# Shaping a nanobody against an FkbM family methyltransferase

The target, an FkbM family methyltransferase from Alphaproteobacteria (possibly one domain of it): MRRISGRIPAFEKARLSNRTYSQEGEDRVLARLFDTQETGFYVDVGAFHPFLYSNTQIFYETGWRGLNIDATPGSMTLFRRFRPHDTNVEIGIGASPATIKFFIFNVGALNTFDEALAKARAVEPFRIEKVVEVPVLPLSDVLARHLPAGTAIDFLTVDVEGRDLEVLRSNDWERFRPRYVLAELFGSKVEDGRDDELTVYLRELGYVPVAKTVNTWFFEDSAQAV

The starting nanobody: EVQLVESGGGLVQPGGSLRLSCAASGRIDGITEMGWFRQAPGKGRELVASIFVIPGETYYPDSVEGRFTISRDNAKRMVYLQMNSLRAEDTAVYYCAAFEYESKYSVEPYWGQGTQVTVSS

Numbering is sequential along each chain and follows no antibody scheme. The site consists mostly of loops. Target V107, A109, P125 and F126 form a nonpolar patch, met by the binder's CDR1, CDR3 and framework. CDR3 also reaches target F48, Y53 and an acidic stretch from D159 to E161, while CDR2 lies near target H49 and L78.

All structures here are generated by a model, and all effects on binding are predicted from them rather than measured. Each design is made from the best design so far, initially the starting nanobody.

## CDR3 and its partner loops

What follows from binder D29→G with Y105→E? D29 only grazes target L52, whereas Y105 lies against target D159, V160 and E161 and hydrogen-bonds to the D159 backbone.

The pair is expected to reduce affinity. G29 has no stable contact, and E105 merely brushes target L117 and R121. Binder V107 gains target R121, while binder Y101 loses target A109. The acidic stretch plausibly repels glutamate, though the glycine may also contribute.

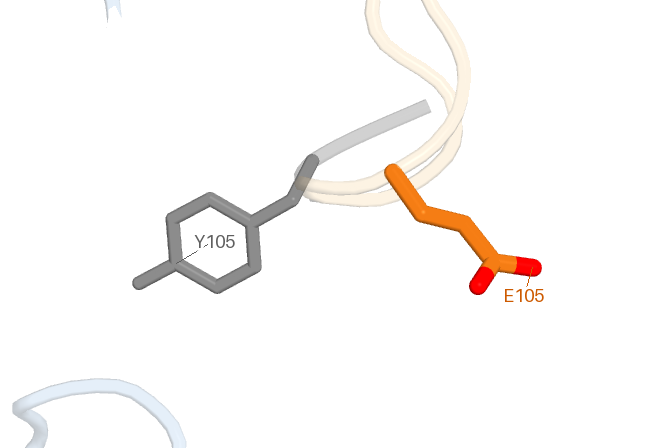
Y105→E with the old binder overlaid on the new pose, old side chain gray and new orange; target residues, blue in close-ups, are too distant to appear here. Throughout, dashed lines are the polar contacts of just the one model drawn; the text goes by what most predictions agree on, which may be fewer bonds.

How does the binder fare with F52→Y and F99→A? F52 lightly touches target G108, and F99 rests on target V107, A109 and F126.

The modelled interface deteriorates sharply, and no reliable pose emerges. Removing the F99 ring probably leaves the nonpolar patch poorly covered, but its effect cannot be separated from that of F52→Y.

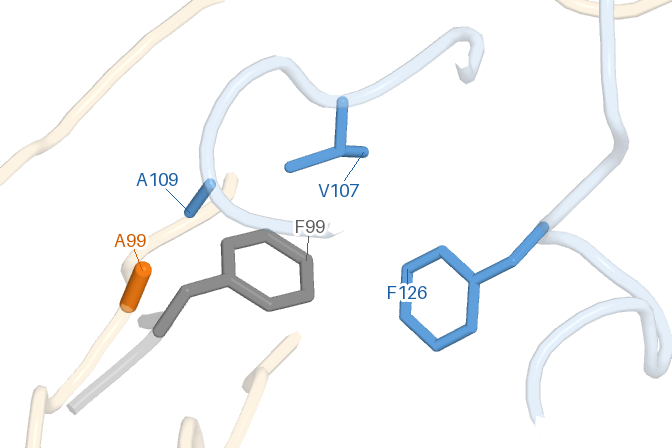
F99→A beside target V107, A109 and F126.

What if binder F99→L comes with Y101→A? F99 covers the nonpolar patch, while Y101 contacts target F48, L52 and A109 and hydrogen-bonds through its backbone to target Y53.

This is predicted to impair binding severely, leaving the binder's placement uncertain. Leucine may be an inadequate substitute for a flat ring, alanine may offer too little contact, or both.

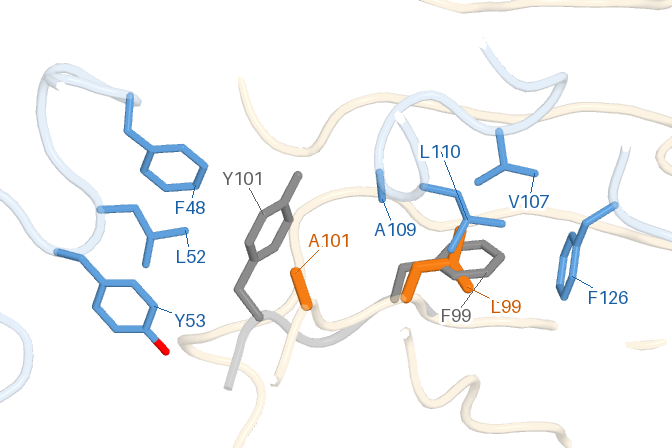
F99→L and Y101→A, overlaid on the earlier pose, among target F48, L52, Y53, V107, A109 and F126.

What do binder E102→L and V107→W do together? The E102 backbone hydrogen-bonds to target Q23, and binder V107 sits against target A109.

They are expected to reduce affinity greatly. There is no dependable pose to inspect, but tryptophan may be too bulky for the space valine occupies.

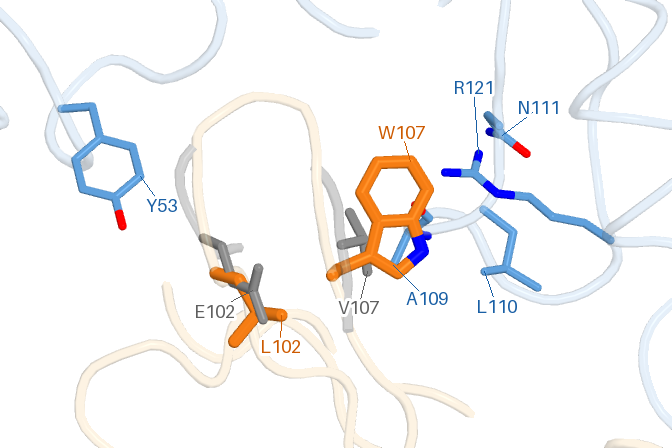
V107→W and E102→L near target Y53, A109, L110 and R121.

How does the interface respond to binder Y59→R and F99→S? Y59 hydrogen-bonds to target E129, and F99 lies on target V107, A109 and F126.

In the model it deteriorates badly, with no settled arrangement. Arginine could in principle pair with glutamate, but small, polar serine seems ill suited to the nonpolar patch. Every design lacking F99 has fared poorly, although each carries a second replacement.

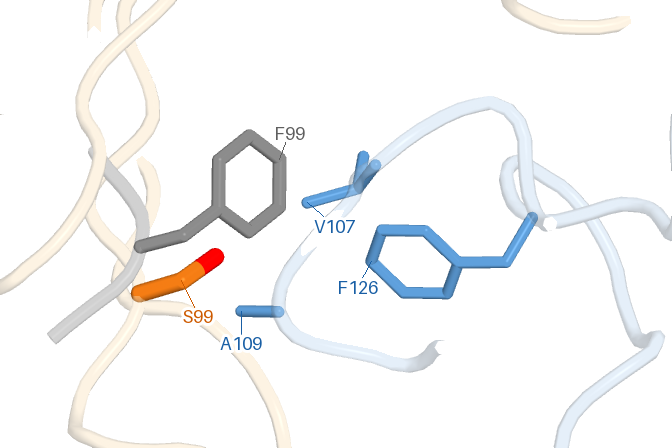
F99→S facing target V107, A109 and F126.

What happens with binder K104→W and V107→Y? K104 hydrogen-bonds to the target G46 backbone and lies along target F48 and D159; binder V107 touches target A109.

The replacements are predicted to impair binding. W104 meets target E161, and Y107 meets target L110. The binder backbone gains a hydrogen bond from S103 to target R121 but loses those to target Y53 and Q23, and binder Y101 leaves target A109. The two large rings appear to displace CDR3.

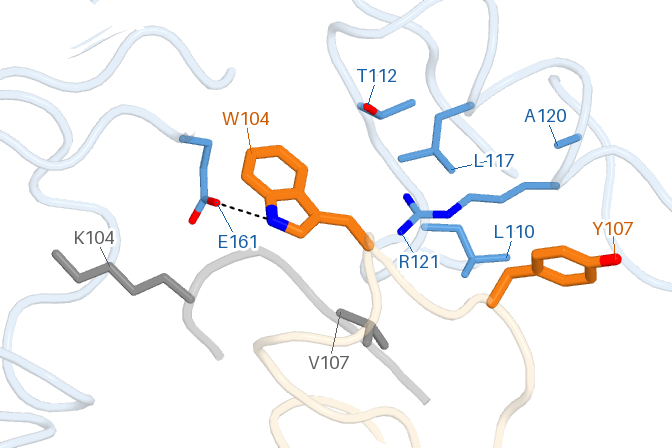
K104→W and V107→Y, with the old binder overlaid on the new pose, near target L110, R121 and E161.

Where do binder Y101→D and S103→P lead? Y101 contacts target F48, L52, Y53 and A109, while S103 only skims target Q23 and Y53.

The modelled interface deteriorates greatly, and the pose is unresolved. Aspartate brings charge to largely nonpolar neighbours, and proline restricts the loop's backbone; either could be responsible.

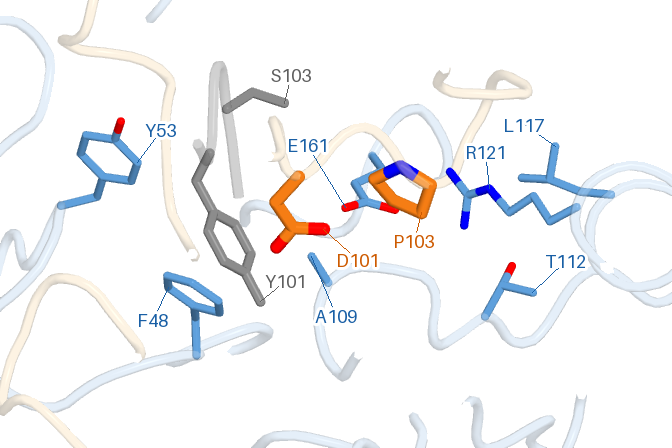
Y101→D and S103→P with target F48, Y53, A109 and E161.

What about binder S103→T with V107→D? The serine has faint contact with target Q23 and Y53, and the valine rests on target A109.

This design is expected to reduce affinity and yields no trustworthy pose. Threonine is a conservative change, so the cost of placing a carboxylate against nonpolar surface is the likelier explanation.

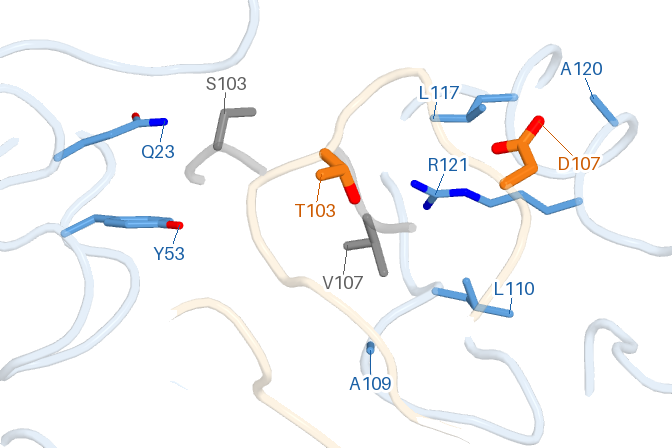
V107→D and S103→T, overlaid on the earlier pose, near target Q23, Y53, A109 and L110.

What is the effect of binder E33→D and K104→S? E33 touches target V107 and A109 and hydrogen-bonds to the backbone of target G108 and A109. K104 reaches target G46, F48 and D159.

Binding is predicted to be impaired, and the binder cannot be placed with confidence. Both shorter side chains may fall short of their backbone partners, and serine also gives up a positive charge near target D159.

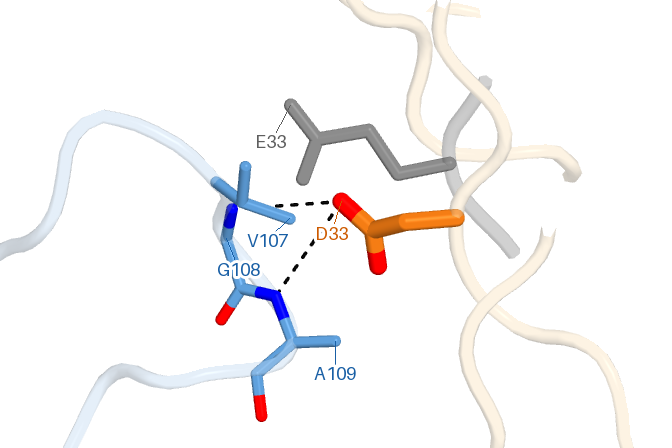
E33→D beside target V107, G108 and A109.

What comes of pairing binder E102→L with Y105→H? E102 bonds through its backbone to target Q23, and Y105 lies along target D159, V160 and E161.

The modelled interface improves, making this the best design so far, and both replacements carry forward. L102 retains the backbone bond. H105 keeps tyrosine's packing partners and hydrogen-bonds to target D159 and the E161 backbone, although binder E33 loses its packing against target A109. Histidine's ring nitrogens probably suit this acidic stretch. Since L102 is tolerated here, suspicion for the earlier loss falls on V107→W.

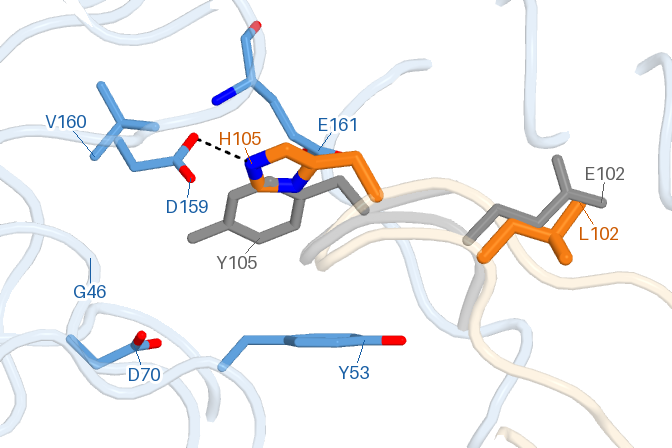
Y105→H and E102→L with target Y53, D159, V160 and E161.

How does this design take binder E33→L and V107→F? Here E33 hydrogen-bonds to the target A109 backbone, and binder V107 contacts target A109 and L110.

The pair is predicted to impair binding severely. L33 only grazes target V107, G108 and A109. F107 lies against target L110 and R121, and binder P109 loses target F126. Leucine's side chain cannot supply the hydrogen bond, and the added ring may shift CDR3.

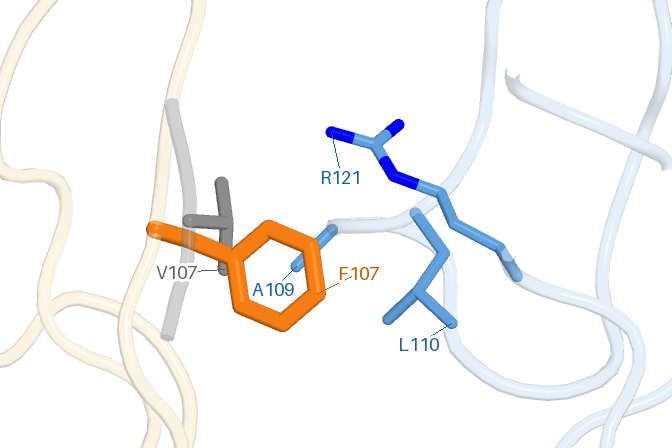
V107→F near target A109, L110 and R121.

What results from binder Y101→N and P109→I? Y101 lies against target F48, L52, Y53 and A109, with a backbone hydrogen bond to Y53. P109 touches target F126.

Together they are expected to enhance affinity greatly, and both join the best design so far. N101 keeps only the F48 contact and the backbone bond, while I109 stays on F126. Binder E33 and L47 gain contact with target V107, and binder F52 with target G108; binder F37 loses target V107, and binder V107 loses target L110. A ring at binder position 101 is evidently dispensable in this setting. The binder may settle better over the nonpolar patch, but neither replacement can be credited alone.

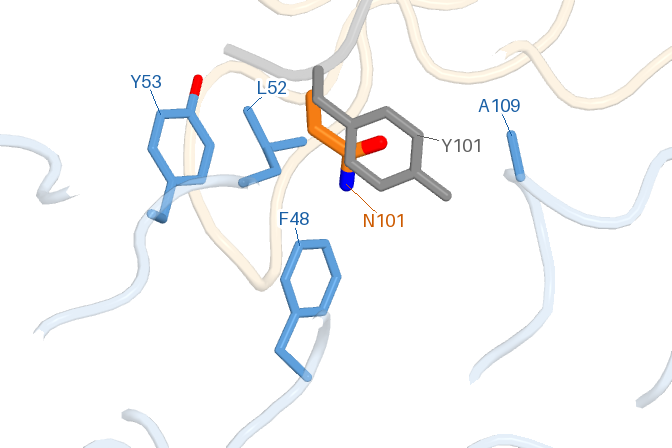
Y101→N among target F48, L52, Y53 and A109.

## CDR2 and the surface around target L78

What do binder I54→R and P55→I bring? In the best design so far, both original residues rest on target L78.

The modelled interface deteriorates. I55 keeps that contact and binder V107 regains target L110, but R54 only brushes target H49 and L52. Trading a nonpolar contact for a charge with no evident partner may explain the loss.

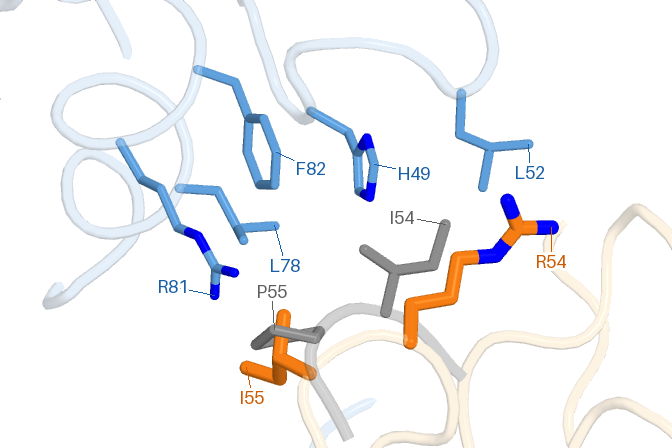
I54→R and P55→I near target H49, L52, L78, R81 and F82.

And binder I54→W alone? The isoleucine's packing partner is target L78.

Predicted binding is essentially unchanged, so I54 stays. W54 touches both target L78 and F82, suggesting that there is room for a large ring but little reward for it.

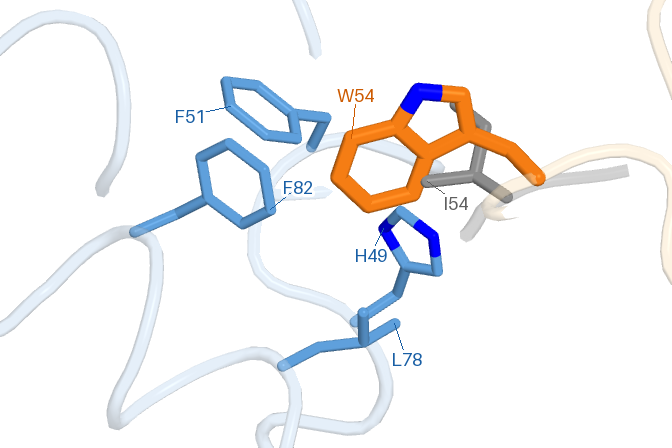
I54→W with target H49, F51, L78 and F82.

How does binder P55→E fare? The proline also sits against target L78.

This single replacement is predicted to improve binding and is kept. E55 still contacts target L78, and binder I54 now meets target H49. Releasing proline's constraint may let the loop adjust. Nearby target R81 might also favor a negative charge, although no salt bridge is identified.

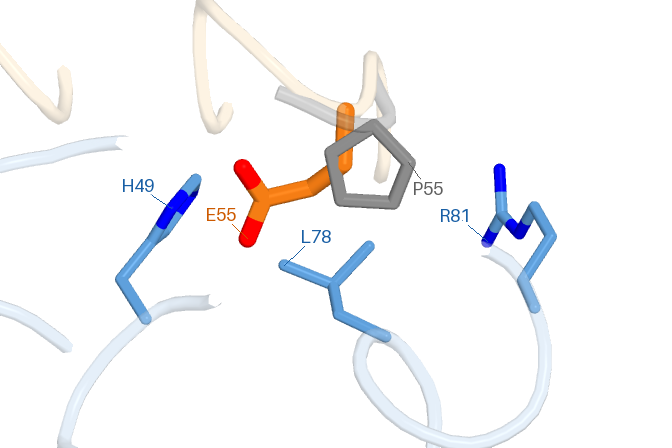
P55→E beside target H49, L78 and R81.

## The whole interface

The best design overall: EVQLVESGGGLVQPGGSLRLSCAASGRIDGITEMGWFRQAPGKGRELVASIFVIEGETYYPDSVEGRFTISRDNAKRMVYLQMNSLRAEDTAVYYCAAFENLSKHSVEIYWGQGTQVTVSS

It carries P55→E, Y101→N, E102→L, Y105→H and P109→I. Its interface is modelled with confidence, and it is predicted to bind far better than the starting nanobody.

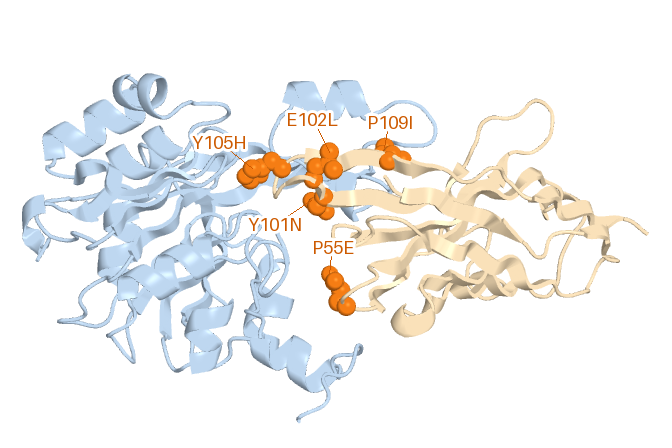
The final complex, target pale blue and binder pale orange, with side chains that differ from the start as orange spheres.

On the target's nonpolar patch, the predictions favor hydrophobic cover from binder F99 and I109, supported by framework F37, L47 and W111. Around it they favor well-placed polar groups: binder E33 for the backbone of target G108 and A109, binder K104 for target G46 and D159, and binder H105 for the acidic stretch. Binder positions 101 and 102 hydrogen-bond through their backbones, with asparagine and leucine serving well. In CDR2, the preference is for a nonpolar residue at 54 and glutamate at 55.

The predictions disfavor designs that shrink binder F99, replace E33 or K104, put a ring or an acid at binder position 107, introduce an acid at 101 or 105, or place arginine at 54. Each of these cautions comes from paired replacements, so the share owed to any one position remains an inference.